# Reading the interface of a minibinder for glycerol-3-phosphate cytidylyltransferase

The binder covers a surface of bacterial glycerol-3-phosphate cytidylyltransferase formed by several helices and their neighboring loops. Much of this surface is hydrophobic, with charged and polar side chains scattered through it. The binder is a 69-residue protein with three helices. All structures and binding outcomes here come from computation, and none has been measured.

Target sequence: MIVYTVGTFDLLHVGHLALLNHCKSLGDTLAVGVASDEVVNLYKPNVPVVPLEQRVEMLQALSCVDIVRPYHALEYVSGCKAVNADIFVIGEDWGSNTHNLDVNAYLKQMGKEIAQVRYNPRTSSTKIKQMVLAQFNAPRNLH

Starting binder: SITIEDIVRVFREHGASEAELARAREAHRNVEEAKDRLIRGEGSAEEVVRRFKELVAVLRELVRKHLLQ

Folding the sequences together gives this model.
Amino acid sequence: MIVYTVGTFDLLHVGHLALLNHCKSLGDTLAVGVASDEVVNLYKPNVPVVPLEQRVEMLQALSCVDIVRPYHALEYVSGCKAVNADIFVIGEDWGSNTHNLDVNAYLKQMGKEIAQVRYNPRTSSTKIKQMVLAQFNAPRNLH
Amino acid sequence: SITIEDIVRVFREHGASEAELARAREAHRNVEEAKDRLIRGEGSAEEVVRRFKELVAVLRELVRKHLLQ
């Protein structure tokens, strides 16, 4: 099961780690699409503070992230195809924007799944322990 | 949302010393300070990445010592 999620990940913080661990728990492989500066600027007035290459490098340092893939257009079908995603993870405010509707239609046609982030803000110590284990258990070559 | 204090609490519950917890907090603070410097134009993205890798290394060591035993 290949899980795909997308984001800017500009100033990566421990909250992002919890989200990514949750995504990883849905399957065997987690692929993360990282929005290029051009994509971010389509809907956010601020340019990302951290350049794309460094945002990729930070995500590659995480044990739960198996594949990091930059994307350069505001659409998700290409990324889902490229990594052969079985599950696409989206935020709770999944809306009617064309790019969201397109990826939903694609996944339905392929008999595949969209999961919404339903992260519980009252996270127990047990869930936090499991996230920490998944994120930091395996050694990585951090060059 | 999960904070560094939530992570520290898990390690404390599993026997990490206060010195070890202080090291994790310091590594996290170093990342946040590097981010702040970058936002102000006084730092570099390379510094943020370096501090982030240091935090990852500290947390990995704590996992190996306290959560896998």
């Amino acid at each position: 099961m290949i899980v795909y999620t997308v984001g800017t990940f500009d100033l990566l913080h421990v909250g992002h780690l919890a989200l990514l661990n949750h995504c990883k728990s849905l399957g065997d492989t987690l692929a993360v699409g990282v929005a290029s500066d051009e994509v971010v600027n389509l809907y956010k007035p601020n340019v990302p503070v951290v350049p794309l290459e460094q945002r990729v490098e930070m995500l590659q340092a995480l044990s739960c992230v198996d594949i990091v893939r930059p994307y350069h257009a505001l659409e998700y079908v290409s990324g889902c195809k490229a990594v052969n995603a079985d599950i696409f993870v989206i935020g709770e405010d999944w809306g009617s924007n064309t790019h969201n509707l397109d990826v939903n239609a694609y996944l339905k046609q392929m008999g595949k799944e969209i999961a919404q982030v339903r992260y519980n803000p009252r996270t127990s110590s047990t869930k936090i322990k499991q996230m920490v284990l998944a994120q930091f258990n395996a050694p990585r070559n951090l060059h | 949302s999960i904070t560094i204090e939530d992570i520290v609490r898990v390690f404390r519950e599993h026997g990490a010393s206060e010195a070890e917890l202080a090291r994790a907090r310091e590594a996290h603070r170093n990342v946040e300070e590097a981010k702040d410097r970058l936002i102000r134009g006084e730092g570099s993205a390379e510094e943020v990445v370096r501090r982030f890798k240091e935090l990852v290394a500290v947390l990995r060591e704590l996992v190996r010592k306290h959560l896998l035993q």

Each mutant is made from the best design so far and compared with it. Scoring above it means a more favorable binding prediction.

## 1. I2W

The I2W mutant scores below the starting design. Binder Ile2 sits in the N-terminal loop, against Ala18 and Met131 of the target. With tryptophan there, the binder cannot be placed reliably. The broad indole ring may be too bulky for a site that takes a compact aliphatic group.

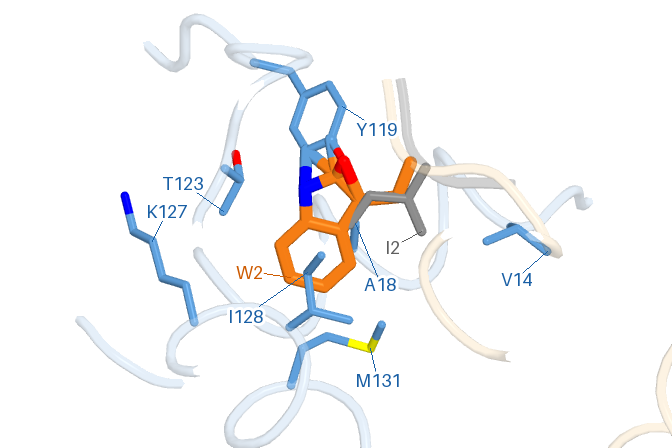
The I2W change near target Val14, Ala18 and Met131, with the old side chain gray, the new one orange and the target's residues blue. Only one of the repeated predictions is pictured each time, with dashes for its possible hydrogen bonds; the description keeps to bonds found in a majority of the models.

## 2. I7Y+I39M+F52V

With I7Y+I39M+F52V, the design scores far below the start. Each of the binder's helices has a hydrophobic contact altered: Ile7 lies on target Val14 and Val132, Ile39 on target Leu11 and Val49, and Phe52 on target Leu12, Met58 and Leu62. No dependable binding arrangement emerges. Crowding at position 7 or a cavity at 52 could be responsible, but the effects cannot be separated.

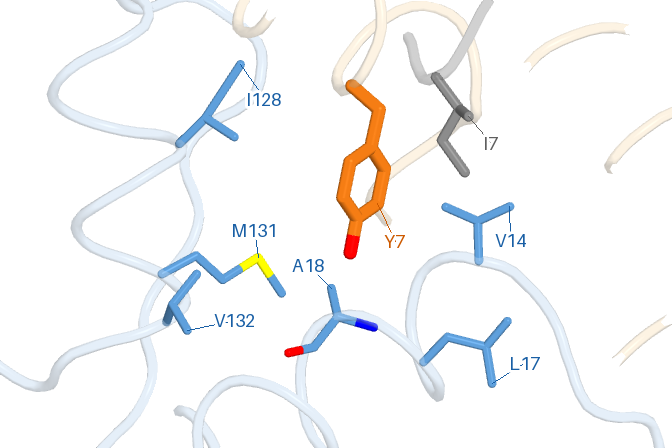
The I7Y change, with target Val14, Ile128, Met131 and Val132 nearby.

## 3. I4F

I4F scores far above the starting design and is carried forward. Binder position 4, in the first helix, only grazes target Val14, both as isoleucine and as phenylalanine. The new contacts arise elsewhere: binder Ile2 trades target Ala18 for Val14, binder Leu38 reaches target Val50, and binder Phe52 reaches target Ala61. The ring may therefore act indirectly, adjusting how the binder sits.

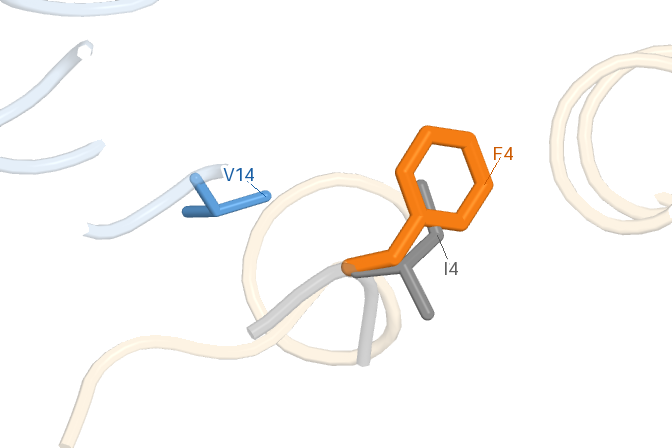
The I4F change beside target Val14.

## 4. F52Y

F52Y falls far below the best design so far. Binder Phe52, in the third helix, nestles among target Leu12, Met58, Ala61 and Leu62, whereas the tyrosine version has no well-defined position on the target. Tyrosine adds only a hydroxyl, so a likely explanation is that this nonpolar pocket offers it neither room nor a hydrogen-bond partner.

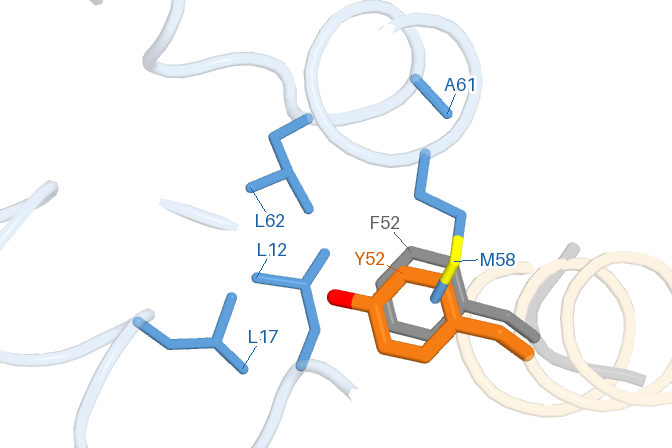
The F52Y change among target Leu12, Leu17, Met58, Ala61 and Leu62.

## 5. H14N+I39R+V63P

The combination H14N+I39R+V63P scores far below the best design so far. Beforehand, binder His14 hydrogen-bonds to target Lys129, binder Ile39 rests on target Leu11 and Val49, and binder Val63 touches target Phe136. Afterward, the modelled complex is too uncertain to read. Proline inside the third helix removes a backbone hydrogen-bond donor, and arginine brings charge to a hydrophobic patch. Both are plausible liabilities, though neither is tested alone.

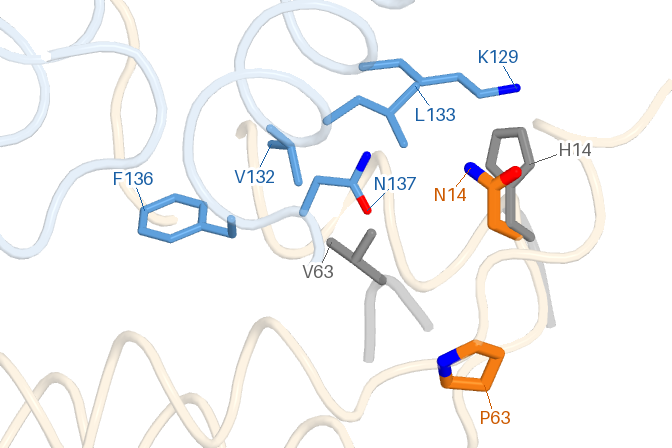
V63P and H14N near target Lys129, Val132 and Phe136, with the mutant superimposed on the earlier design's pose.

## 6. D6I

D6I lands far below the best design so far. Binder Asp6, in the first helix, leans on target Ile128, and isoleucine keeps that contact. Farther away, binder Phe52 loses touch with target Ala61, which hardly explains so large a drop. A hydrophobic neighbor on the target does not always call for a hydrophobic partner.

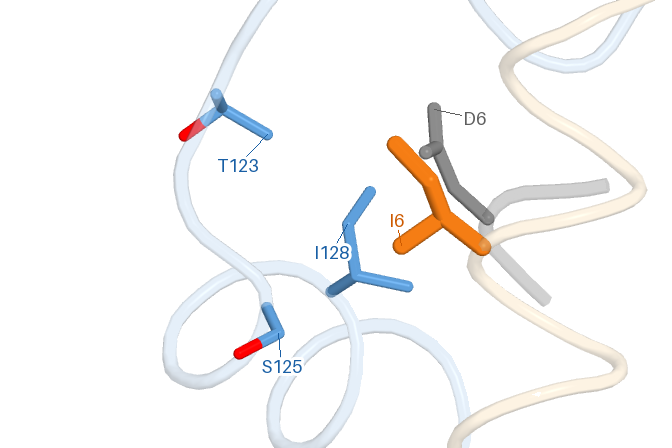
The D6I change next to target Thr123, Ser125 and Ile128.

## 7. V49L

The V49L mutant scores below the best design so far. The binder's Val49, in the third helix, fits against target Gln54, Glu57 and Met58. Leucine keeps Glu57 and Met58 but loses Gln54. Packing also disappears between binder Leu38 and target Val50, binder Phe52 and target Ala61, and binder Lys53 and target Glu57. The longer side chain may prop the surfaces apart.

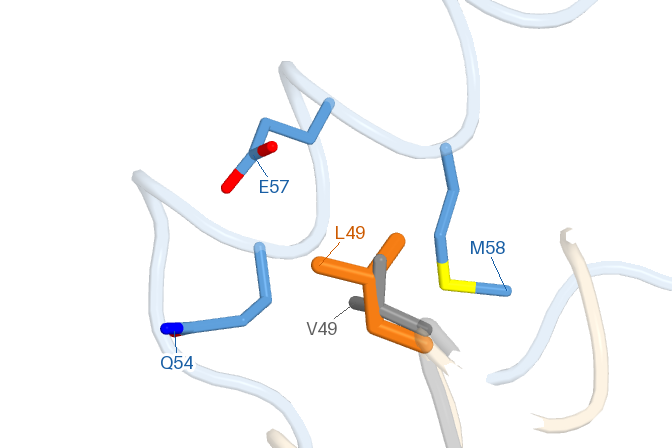
The V49L change facing target Gln54, Glu57 and Met58.

## 8. I7V+E46R+L67F

Together, I7V+E46R+L67F score below the best design so far. Binder Ile7 contacts target Val14, Met131 and Val132, while the shorter valine meets only target Ile128. Binder Glu46 merely brushes target Gln54, and its arginine replacement forms a salt bridge with target Glu57. Phenylalanine at binder position 67 keeps leucine's contact with target Lys129 but loses Leu133. Binder Arg60 also gives up hydrogen bonds to target Ser63 and the Ala61 backbone. The new salt bridge apparently cannot offset these losses.

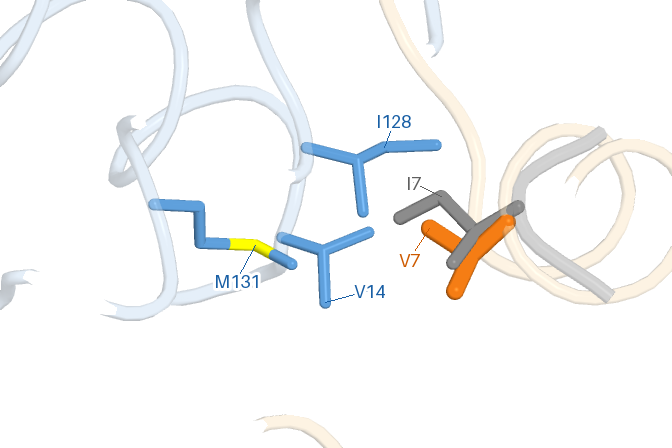
The I7V change near target Val14, Ile128 and Met131, with the old binder superimposed on the new pose.

## 9. L38F+I39Y+L68M

L38F+I39Y+L68M scores far below the best design so far. In the binder's second helix, Leu38 and Ile39 together cover target Leu11, Val49 and Val50, while the binder's terminal Leu68 lies on target Leu133 and Asn137. The mutant yields no trustworthy placement. Adjacent aromatic rings may overcrowd the target's loops, although a contribution from the methionine cannot be excluded.

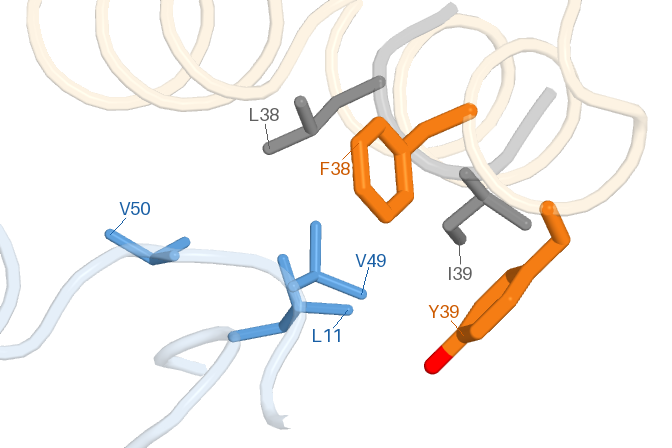
I39Y and L38F beside target Leu11, Val49 and Val50.

## 10. D6V

D6V comes in below the best design so far. Valine at binder position 6 touches target Ile128 just as aspartate does, so the contacts do not explain the result. Both valine and isoleucine here remove a charge and introduce a beta-branched side chain. Aspartate may better suit this spot near the start of a helix, where negative charge is often stabilizing.

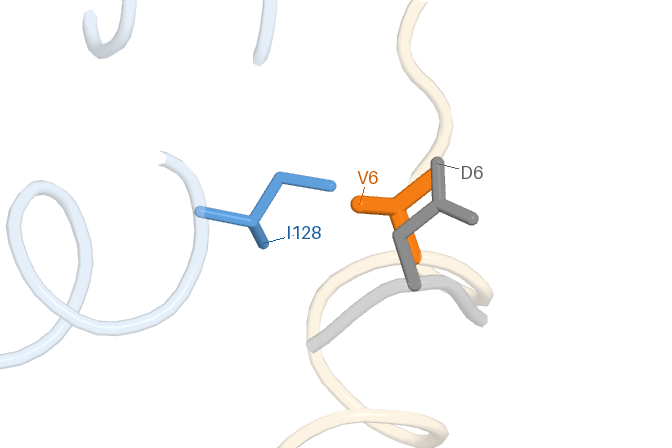
The D6V change against target Ile128.

## 11. I7M

With I7M, the design drops far below the best design so far. Binder Ile7 fits among target Val14, Met131 and Val132, but with methionine the binder's placement becomes uncertain. Both side chains are hydrophobic and similar in volume, which suggests that isoleucine's compact, branched shape matters. The mutants carrying tyrosine or valine here are consistent with this, though they include other changes.

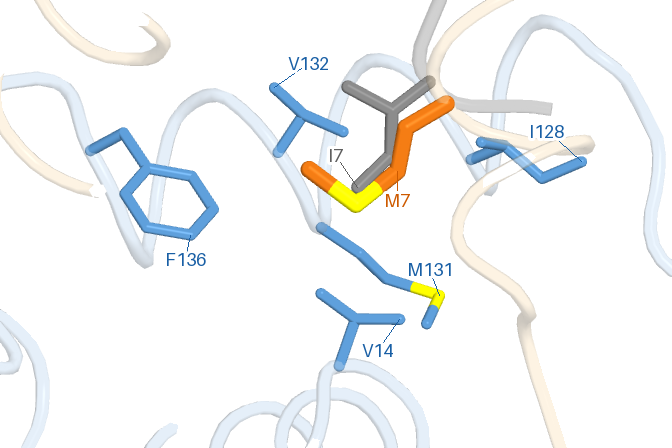
The I7M change surrounded by target Val14, Ile128, Met131, Val132 and Phe136.

## 12. L68Q

L68Q scores above the best design so far and is kept alongside I4F. At the binder's C-terminal end, leucine rests against target Leu133 and Asn137. Glutamine exchanges that packing for a hydrogen bond to Asn137, and at the other end binder Ile2 gains contact with target Tyr119. An amide may suit this edge of the interface because it can pair with either the target's asparagine or water.

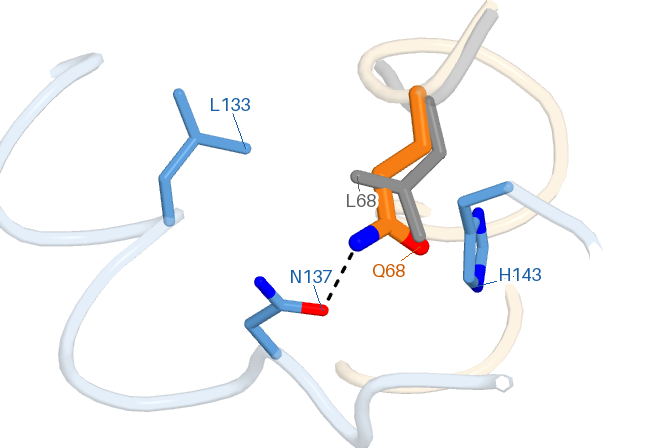
The L68Q change near target Leu133, Asn137 and His143.

## 13. S1M+I2E+R9N

The S1M+I2E+R9N mutant scores far below the best design so far. Binder Ser1 hardly meets target Pro121, whereas Met1 makes a backbone-to-backbone hydrogen bond with it. Binder Ile2 contacts target Val14, Tyr119 and Thr123, but glutamate retains only Thr123. Asparagine at binder position 9 loses arginine's faint contact with target Ser125 and Ile128. Replacing hydrophobic packing with a charge at position 2 is a plausible cost, but it is not isolated.

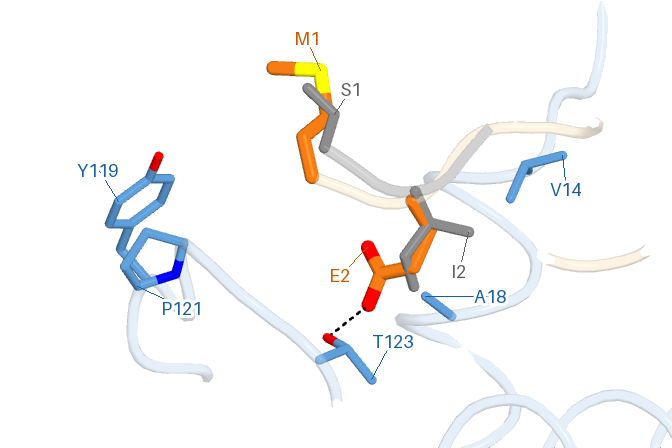
I2E and S1M near target Val14, Tyr119, Pro121 and Thr123.

## 14. H14D

H14D scores far below the best design so far. Binder His14, in the first helix, lies against target Lys129 and hydrogen-bonds to it. Aspartate stays in contact and forms a salt bridge. However, packing is lost between binder Ile2 and target Val14, binder Ile7 and target Met131, and binder Val49 and target Gln54. In this setting, the charge pair may come at the expense of the wider fit.

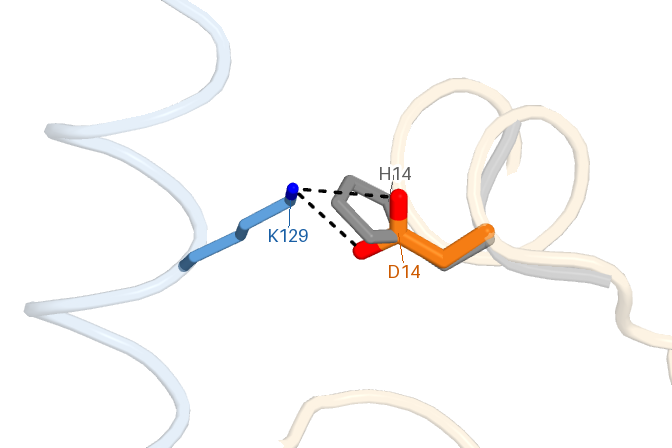
The H14D change beside target Lys129, with the old binder superimposed on the new pose.

## 15. H14D+K35Y+D36E

H14D+K35Y+D36E scores above the best design so far, and all three changes join I4F and L68Q. Binder Asp14 again replaces histidine's hydrogen bond to target Lys129 with a salt bridge. In the second helix, binder Tyr35 preserves lysine's contact with target Leu11 and its hydrogen bond to the Leu12 backbone, and also reaches target Met58. Binder position 36 has no lasting target contact before or after. Binder Ile39 lets go of target Leu11, and binder Phe52 of target Ala61.

Since H14D alone scores far lower, the difference lies with K35Y+D36E. Tyrosine, with a ring for packing and a hydroxyl for hydrogen bonding, is the likelier contributor, but the two are never tested apart.

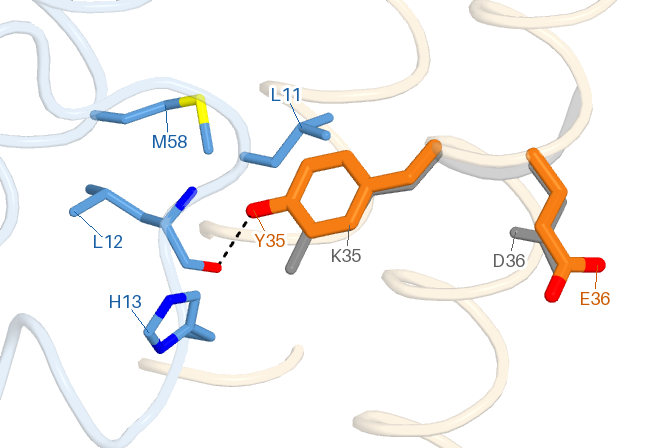
K35Y and D36E near target Leu11, Leu12, His13 and Met58.

## 16. V48F

V48F ends up far below the best design so far. Binder Val48, in the third helix, touches target Met58, and phenylalanine extends to target Leu11 and Val50 as well. Binder Tyr35 trades its hydrogen bond with the target's Leu12 backbone for one with Asp10, and gains packing on target Val49 and Val50. Binder Ile2 and Phe4 lose target Met131 and Val14, respectively. The larger ring seems to displace its neighbors, so added contacts need not mean a better fit.

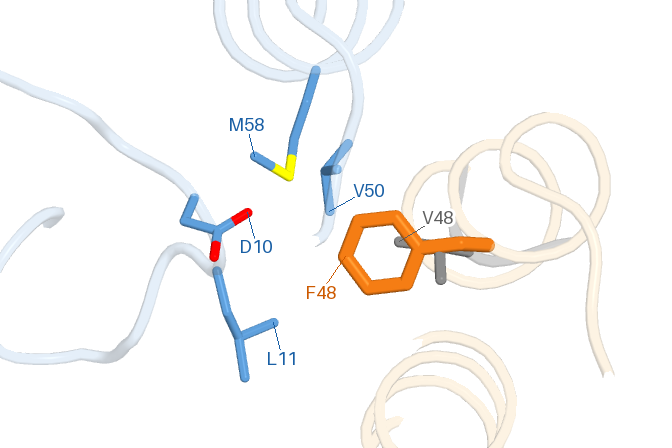
The V48F change among target Asp10, Leu11, Val50 and Met58.

## 17. V63A

V63A scores about level with the best design so far and is not carried forward. Binder Val63, in the third helix, contacts target Val132 and Phe136. Alanine keeps only Phe136, while binder Leu67 picks up Val132. That neighbor may compensate for the smaller side chain, and alanine itself is well suited to a helix.

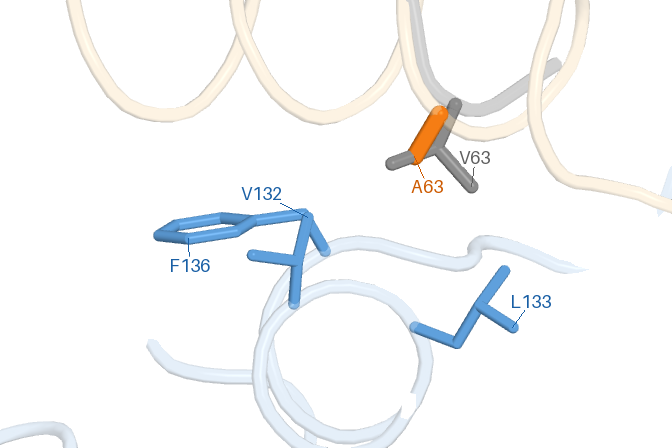
The V63A change near target Val132, Leu133 and Phe136.

## 18. I2L

The I2L mutant scores roughly the same as the best design so far, so isoleucine stays. Binder Ile2 lies on target Val14, Ala18 and Met131, and leucine keeps Val14 and Met131 while exchanging Ala18 for Ile128. This loop position appears to accept either aliphatic shape, in contrast to the bulk of tryptophan.

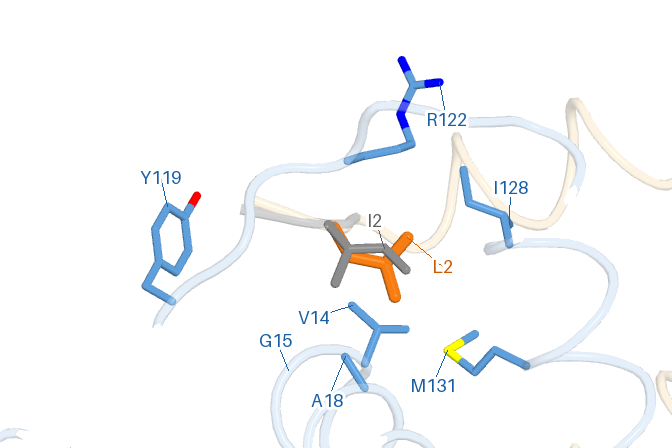
The I2L change among target Val14, Ala18, Ile128 and Met131.

## What this target wants from a binder

The best design overall carries I4F+H14D+K35Y+D36E+L68Q. It scores far above the start, and its interface is predicted with confidence.

Final binder: SITFEDIVRVFREDGASEAELARAREAHRNVEEAYERLIRGEGSAEEVVRRFKELVAVLRELVRKHLQQ

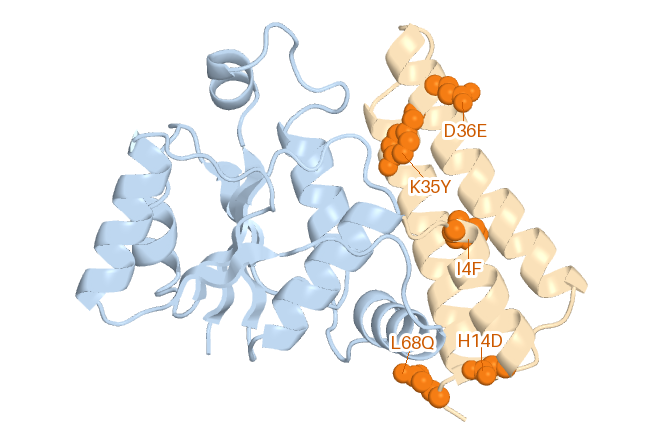
The whole final complex, with the target pale blue, the binder pale orange and the side chains that differ from the start as orange spheres.

The predictions favor closely fitted hydrophobic side chains. Binder Phe52 fills the pocket of target Leu12, Met58 and Leu62, with the small valines at binder positions 48 and 49 beside Met58. Binder Ile7 suits target Val14, Met131 and Val132, supported by isoleucine or leucine at position 2. Binder Leu38 and Ile39 cover the target loop bearing Val49 and Val50, while binder Val56, Leu59, Arg60 and Val63 surround target Phe136. Alanine also serves at 63, and phenylalanine at 4 helps despite little direct contact.

Among polar groups, the predictions favor keeping binder Asp6 and placing glutamine at 68, although its hydrogen bond to target Asn137 does not persist in the final model. Binder Lys53 pairs with target Glu57. Binder Asp14 pairs with target Lys129, but is favored only together with Tyr35 and Glu36.

The predictions argue against tryptophan at binder position 2, beta-branched hydrophobic residues at 6, methionine at 7, extra bulk at 48 or 49, and a hydroxyl on the ring at 52. On this surface, a new salt bridge or a larger side chain is worth judging by what happens to the packing around it.